# Mutational analysis of a minibinder against dihydrofolate reductase

The target is dihydrofolate reductase from Verrucomicrobiae.

Target sequence: MKISMIAAMAKNRVIGTGSGIPWDLPRDAYHFRTYTAGKFMLLGRKTFEEMEGWFTTQIPIVLTGKSDYKVENGHVADSVESGRDIAKEQGAPELVVSGGASVYEAALPLADQLVLTFVEEEIPGEVQFPDYEAEADWETLSELRLEADDENPYAMTFVILERCAQ

Starting binder sequence: QAARLRFNRDRMDSIDLFIAIIEILVGLHEHGDEIDPDDLDEFFSFAEDFIRENGEDSPEAKEFLRKAKRLR

A model of the two together, with the target as the first chain:
């Protein structure tokens, strides 16, 4: 089973503020929905609750220490490893780690692939994607560059990174 | 204005890597974005050669070909 992490970040690895995501990029939002379609998603409880009504074909695995927490049409896990085991037992070919910041940080050592959107602007924010380059060597598999337009105020580069074999 | 694709030929050693790229391309295409046709031709030509050399009937190759049809 492949473990991927999906995120959009501005320069300096900014993924958000205390108030949420500081940009509106419909093209990246559509990418996030289509990449995750039909797949198991590992995400934190707060992120899951902020996404009420968003899930259609995606299967959430919610990471929480709350033993009585319930997820309709999904699963609960108390660690990244137990969330991985749930997806593996269900026969999933891929588990997509979908945030927030603490979940990305906890899952990074297990990630095989990073599916990143670089928002080509410096945007202020204190919430960051983990320093993945300090954790491992990554090779760029592909880059797909889109320029800004009327609906998407910043240029974006969709990048797939693969963890180098040791 | 068209989206520009670059990919690392030396790293394309598994059909799953081609699938990862084409999933992004399909999402952009279905959103209404144009992808540079020369970049697409180069990617598909390389992917077709890889599939021919490494197994045309695998489930993964069939998945890639299904997704490729959505771009054409």
């Amino acid at each position: 089973m492949k473990i991927s992490m999906i995120a959009a970040m501005a320069k300096n690895r900014v993924i958000g503020t205390g108030s949420g995501i500081p940009w509106d990029l419909p093209r990246d939002a559509y990418h996030f929905r289509t990449y995750t379609a039909g797949k198991f998603m590992l995400l934190g409880r707060k992120t899951f609750e902020e996404m009420e009504g968003w899930f259609t074909t995606q299967i959430p695995i919610v990471l929480t220490g709350k033993s009585d927490y319930k997820v309709e049409n999904g699963h609960v896990a108390d660690s990244v490893e137990s969330g991985r085991d749930i997806a593996k037992e269900q026969g999933a070919p891929e588990l997509v780690v979908s945030g927030g910041a603490s979940v990305y940080e906890a899952a990074l050592p297990l990630a095989d692939q990073l599916v990143l959107t670089f928002v080509e602007e410096e945007i202020p924010g204190e919430v960051q994607f983990p320093d993945y380059e300090a954790e491992a060597d990554w090779e760029t598999l592909s880059e797909l560059r889109l320029e800004a337009d009327d609906e998407n105020p910043y240029a974006m580069t969709f990048v797939i990174l693969e963890r180098c074999a040791q | 204005q068209a989206a520009r694709l670059r990919f690392n030929r030396d790293r394309m050693d598994s059909i799953d890597l081609f699938i990862a790229i084409i999933e992004i391309l399909v999402g952009l295409h279905e959103h209404g974005d144009e992808i540079d046709p020369d970049d697409l031709d180069e990617f598909f030509s390389f992917a077709e050669d890889f599939i021919r050399e490494n197994g045309e009937d695998s489930p993964e190759a069939k998945e890639f070909l299904r997704k490729a049809k959505r771009l054409r």

All structures and binding outcomes described here are computed, and none has been measured.

## E30D

The first candidate shortens E30, a glutamate on the binder's first helix that only grazes target Y30. The verdict for E30D is that predicted binding holds steady. Aspartate rests against Y30, while binder M12 and I21 lose contact with target L141, so the changes may offset each other. The starting design remains the current lead.

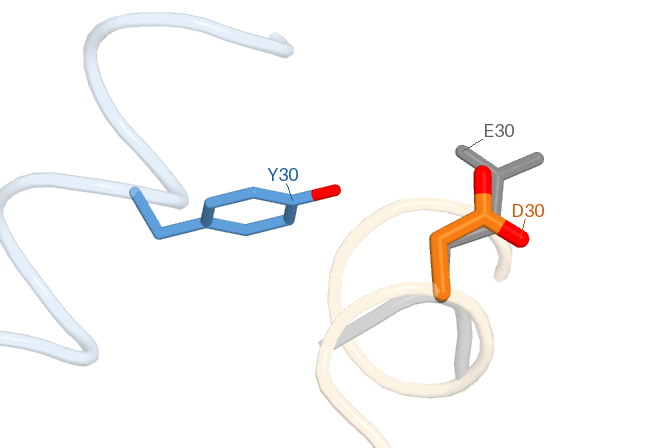
E30D beside target Y30, with the old side chain in gray, the new one in orange and the target in blue. Throughout, dashed lines are the polar contacts of just the one model drawn; some don't hold up in repeat predictions, and the text doesn't count them.

## L25K

L25K puts lysine in place of a first-helix leucine that lies against target L144. The variant is predicted to bind far worse and is dropped. It has no reliably modelled position on the target, so its contacts cannot be read. A likely cause is the cost of placing a charge in hydrophobic packing.

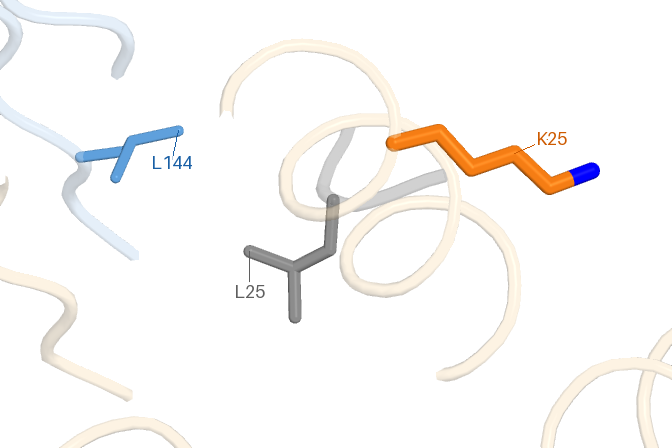
The L25K mutation with target L144.

## R4F

R4F replaces an arginine on the binder's strand whose backbone hydrogen-bonds to that of target R145. In effect, the mutation moves predicted binding neither up nor down, and it is not kept. Phenylalanine makes the same bond, which needs only main-chain atoms.

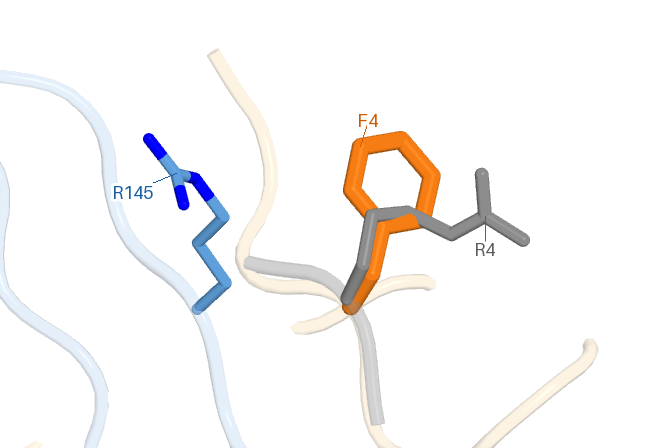
R4F shown next to target R145.

## R4K

R4K retains the positive charge at the same position, where arginine pairs with the backbone of target R145. It renders the binder neither more nor less potent in the predictions, and R4 stays. The backbone bond again persists. With both aromatic and basic replacements tolerated, this side chain appears to matter little.

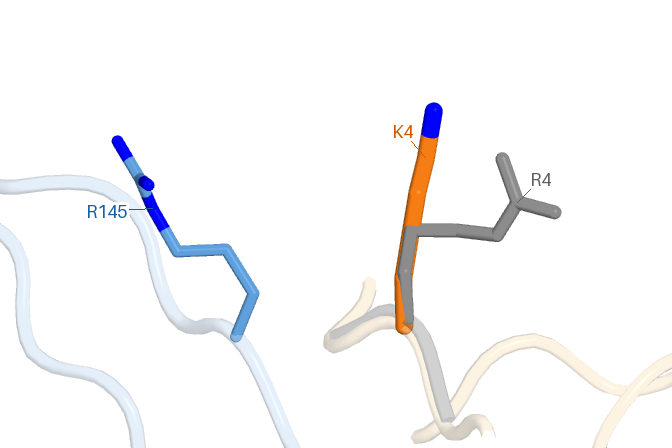
R4K shown next to target R145.

## I24Y

I24Y introduces tyrosine where a first-helix isoleucine sits against target H31, F158 and I160. The computed verdict is weaker binding, and the candidate is set aside. Tyrosine touches the same residues, but binder I21 loses target L141 and binder H31 loses target R27. The larger, more polar side chain may fit this mostly hydrophobic patch poorly and shift the helix.

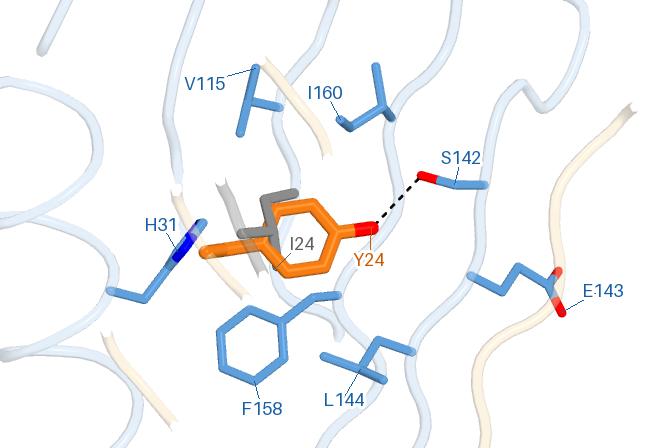
I24Y among target residues including H31, V115, L144, F158 and I160.

## L17H

L17H substitutes histidine for a first-helix leucine that contacts target L141 and E162. The variant is predicted to bind far better and becomes the current lead. Histidine keeps both contacts and adds a hydrogen bond to E162, although binder I21 parts from L141. The gain probably comes from giving the target carboxylate a polar partner, which leucine cannot provide.

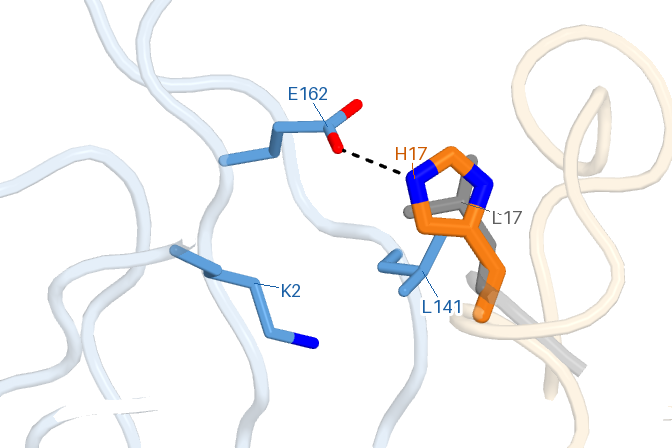
L17H with target K2, L141 and E162.

## R6S

With H17 now in place, R6S trims a strand arginine that pairs backbone to backbone with target E143. Essentially, the mutation leaves predicted binding where it was, and it is not adopted. Serine preserves the pairing, suggesting that arginine's charge adds little despite its acidic neighbor.

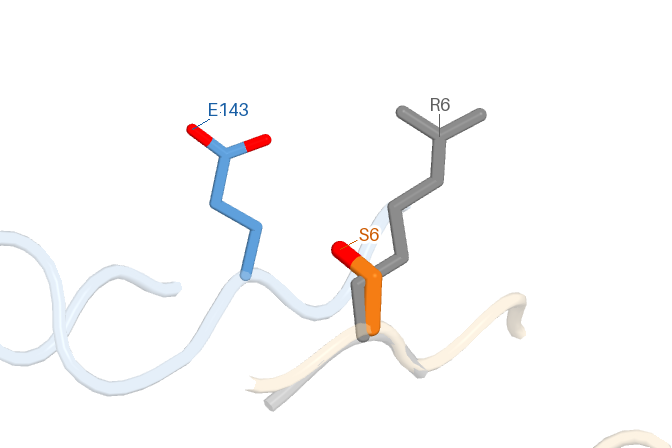
The R6S mutation beside target E143.

## F7N

F7N exchanges a strand phenylalanine, which leans on target S142, for a small polar asparagine. It renders the binder far less potent in the predictions and is discarded. No dependable bound arrangement emerges. The ring may support the strand's position as well as touching the target, though the contacts cannot establish this.

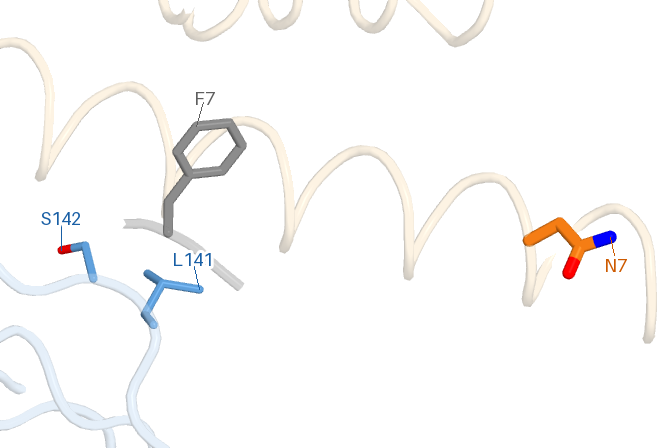
F7N laid onto the earlier design's pose, with target L141 and S142.

## E30Q

E30Q removes the charge from the binder glutamate that brushes target Y30. The verdict on modelled binding is no real change, and E30 is retained. Glutamine settles against Y30, while binder F7 loses its contact with target S142. As with aspartate, closer contact here brings no evident net benefit.

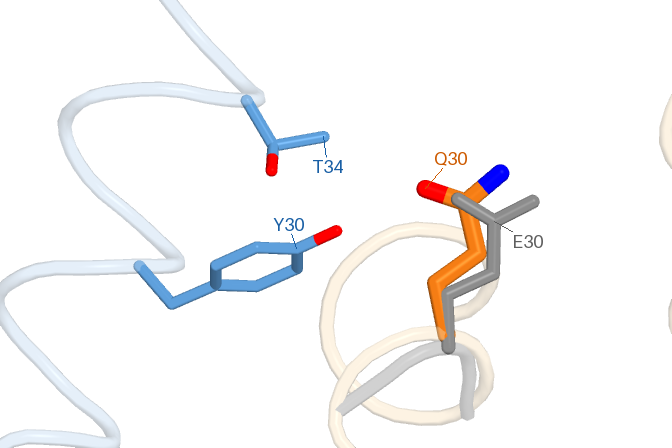
E30Q near target Y30 and T34.

## L28R

L28R places arginine at a first-helix leucine surrounded by target R27, L144, L146 and F158. The variant is expected to bind about equally well and is not carried forward. Arginine keeps these contacts and hydrogen-bonds to the backbone of R27, but also brings its charge near that residue's own. Its aliphatic stem probably stands in for leucine, while the bond and the repulsion may cancel.

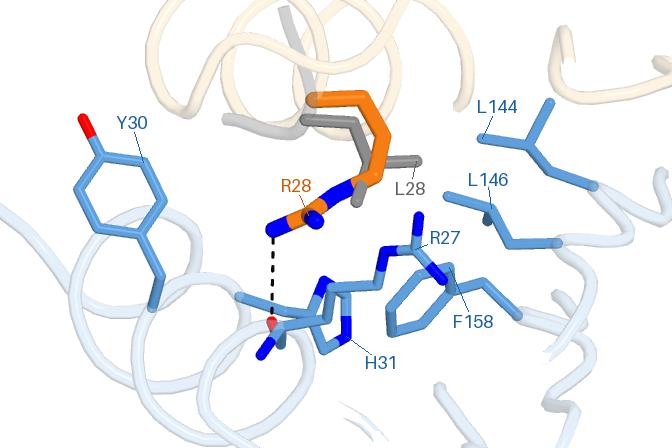
L28R among target R27, Y30, H31, L144, L146 and F158.

## S45D

S45D adds a negative charge on the binder's second helix, where serine has no persistent contact with the target. Overall, it pushes predicted binding in neither direction, and the current lead stands. Aspartate also stays off the interface, which likely explains the result. Binder H31 loses its contact with target R27 at no apparent cost.

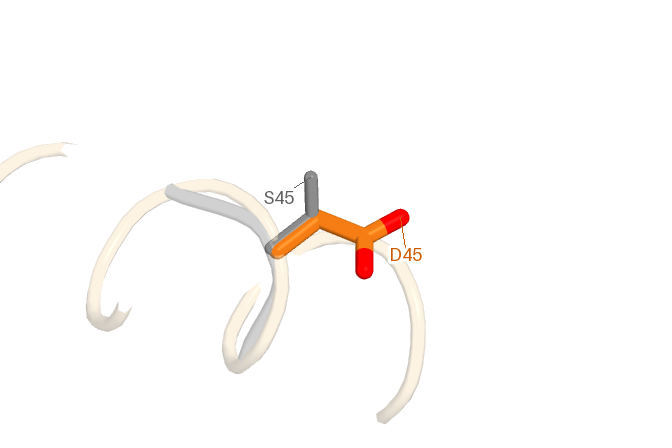
S45D, with no target residue near enough to be drawn.

## D16E

D16E lengthens a first-helix aspartate that makes marginal contact with target K2. It leaves the binder's computed potency about the same and is not kept. Despite its longer reach, glutamate forms no lasting contact with the target, so this position seems peripheral.

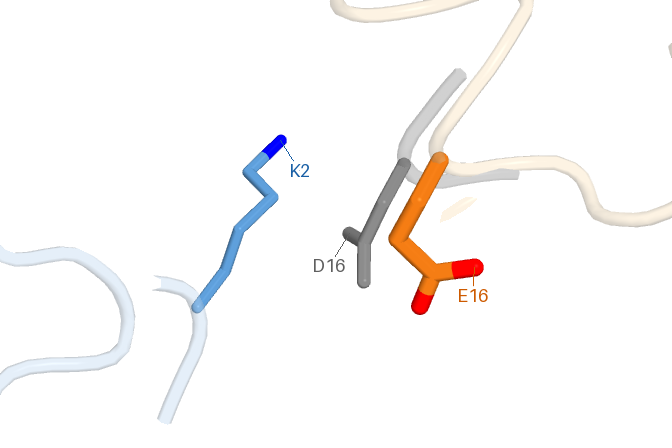
The D16E mutation with target K2.

## R6H

R6H puts histidine at the strand position where arginine shares a main-chain hydrogen bond with target E143. The predicted verdict is steady binding, and R6 stays. The bond survives as it does with serine, supporting the view that the backbone does the work here.

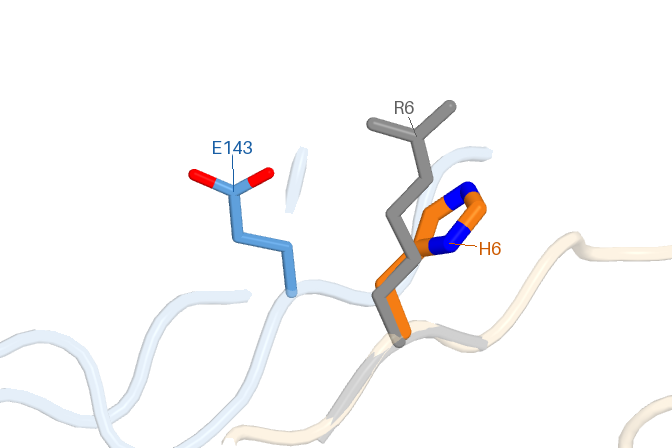
The R6H mutation beside target E143.

## N8L

N8L replaces a strand asparagine that hydrogen-bonds through its side chain to the backbone of target T140. N8 also touches target L141 and pairs with its main chain. The variant is predicted to bind far worse and is rejected.

Leucine keeps the L141 interactions and gains contact with target E139, but the T140 bond disappears, and binder M12 loses L141. The amide probably pins this end of the strand in a way that a nonpolar group of similar size cannot.

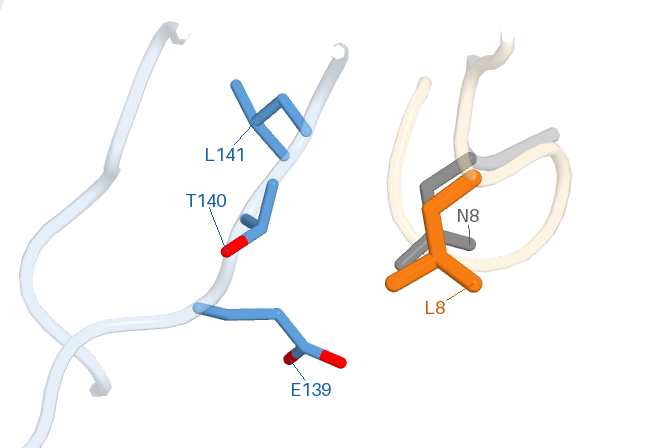
N8L alongside target E139, T140 and L141.

## H31Y

H31Y changes the binder's own H31, which lies at the end of the first helix against target P26, R27 and Y30. The mutation pushes predicted binding upward, and this candidate becomes the current lead. Tyrosine retains the packing and hydrogen-bonds to E151 and N152 in a target loop, although binder M12 loses target L141. The longer ring and its hydroxyl likely reach partners too distant for histidine.

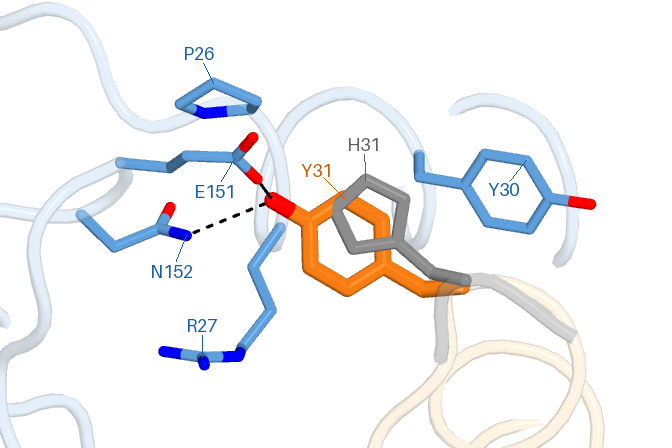
Binder H31Y with target P26, R27, Y30, E151 and N152.

## L5F

In the design carrying H17 and Y31, L5F enlarges a strand leucine that touches target L144. It makes the binder neither stronger nor weaker in the predictions and is not adopted. Phenylalanine still meets L144, and binder I24 and I35 gain contacts with target Y35 and L144, respectively.

Meanwhile, binder R4 loses its backbone bond to target R145, and binder F7 and L25 separate from target S142 and L144. The ring appears to redistribute contacts without a net gain.

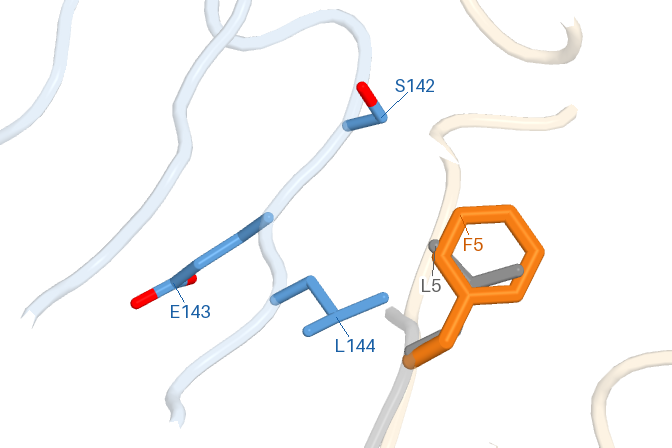
L5F beside target S142, E143 and L144.

## I24V

I24V removes a carbon from the binder isoleucine seated on target H31, F158 and I160. The verdict is that computed binding stays about level, and I24 is kept. Valine holds those contacts and adds target Y35. Binder R4 loses its backbone bond to target R145, while binder E23 is no longer near the like-charged target E94. Given the tyrosine result, this site seems to prefer a compact aliphatic side chain.

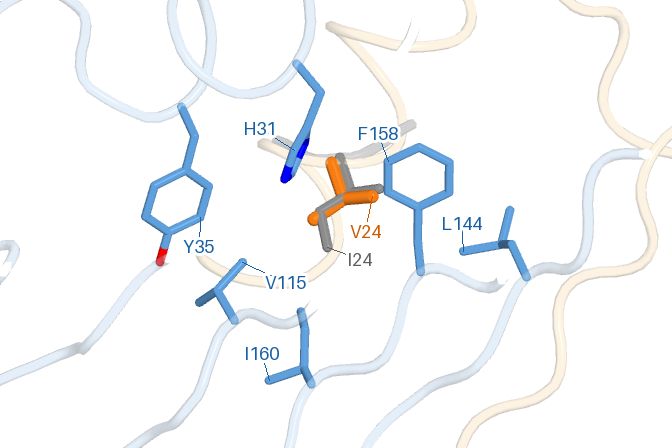
I24V among target H31, Y35, V115, L144, F158 and I160.

## L17H with H31Y

The best design carries L17H and H31Y. It is predicted to bind far better than the starting binder, and its interface is modelled with confidence.

Final binder sequence: QAARLRFNRDRMDSIDHFIAIIEILVGLHEYGDEIDPDDLDEFFSFAEDFIRENGEDSPEAKEFLRKAKRLR

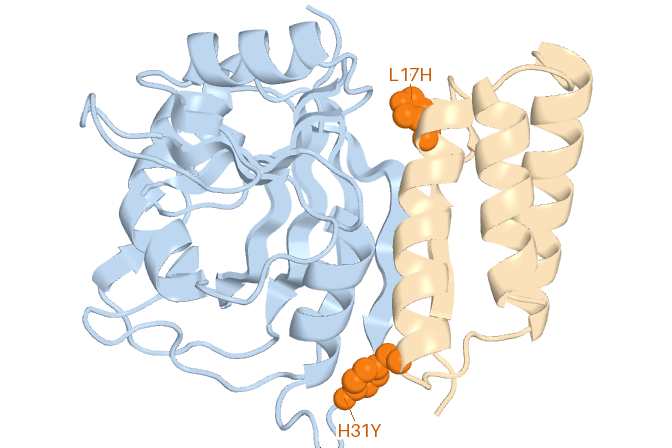
The whole final complex, with the target in pale blue, the binder in pale orange and the L17H and H31Y side chains as orange spheres.

## What the predictions favor

The predictions favor a binder strand whose positions 4, 6 and 8 pair with the backbone of target R145, E143 and L141. Side chains at 4 and 6 can vary, whereas asparagine is preferred at 8, where it bonds to target T140. Phenylalanine suits position 7, and either leucine or phenylalanine serves at 5.

On the binder's first helix, they favor isoleucine or valine at 24, leucine at 25, and leucine or arginine at 28, together covering target L144, L146, F158 and I160. The predicted gains lie on either side of this patch, from rings that keep their packing and add hydrogen bonds: histidine at 17 for target E162, and tyrosine at 31 for target E151 and N152. Binder R11, E23 and D33 form modelled salt bridges with target E139, K39 and R27, respectively, though no candidate tests their value.

The changes to avoid, according to the predictions, are lysine at binder position 25, asparagine at 7, leucine at 8 and, less severely, a bulky tyrosine at 24.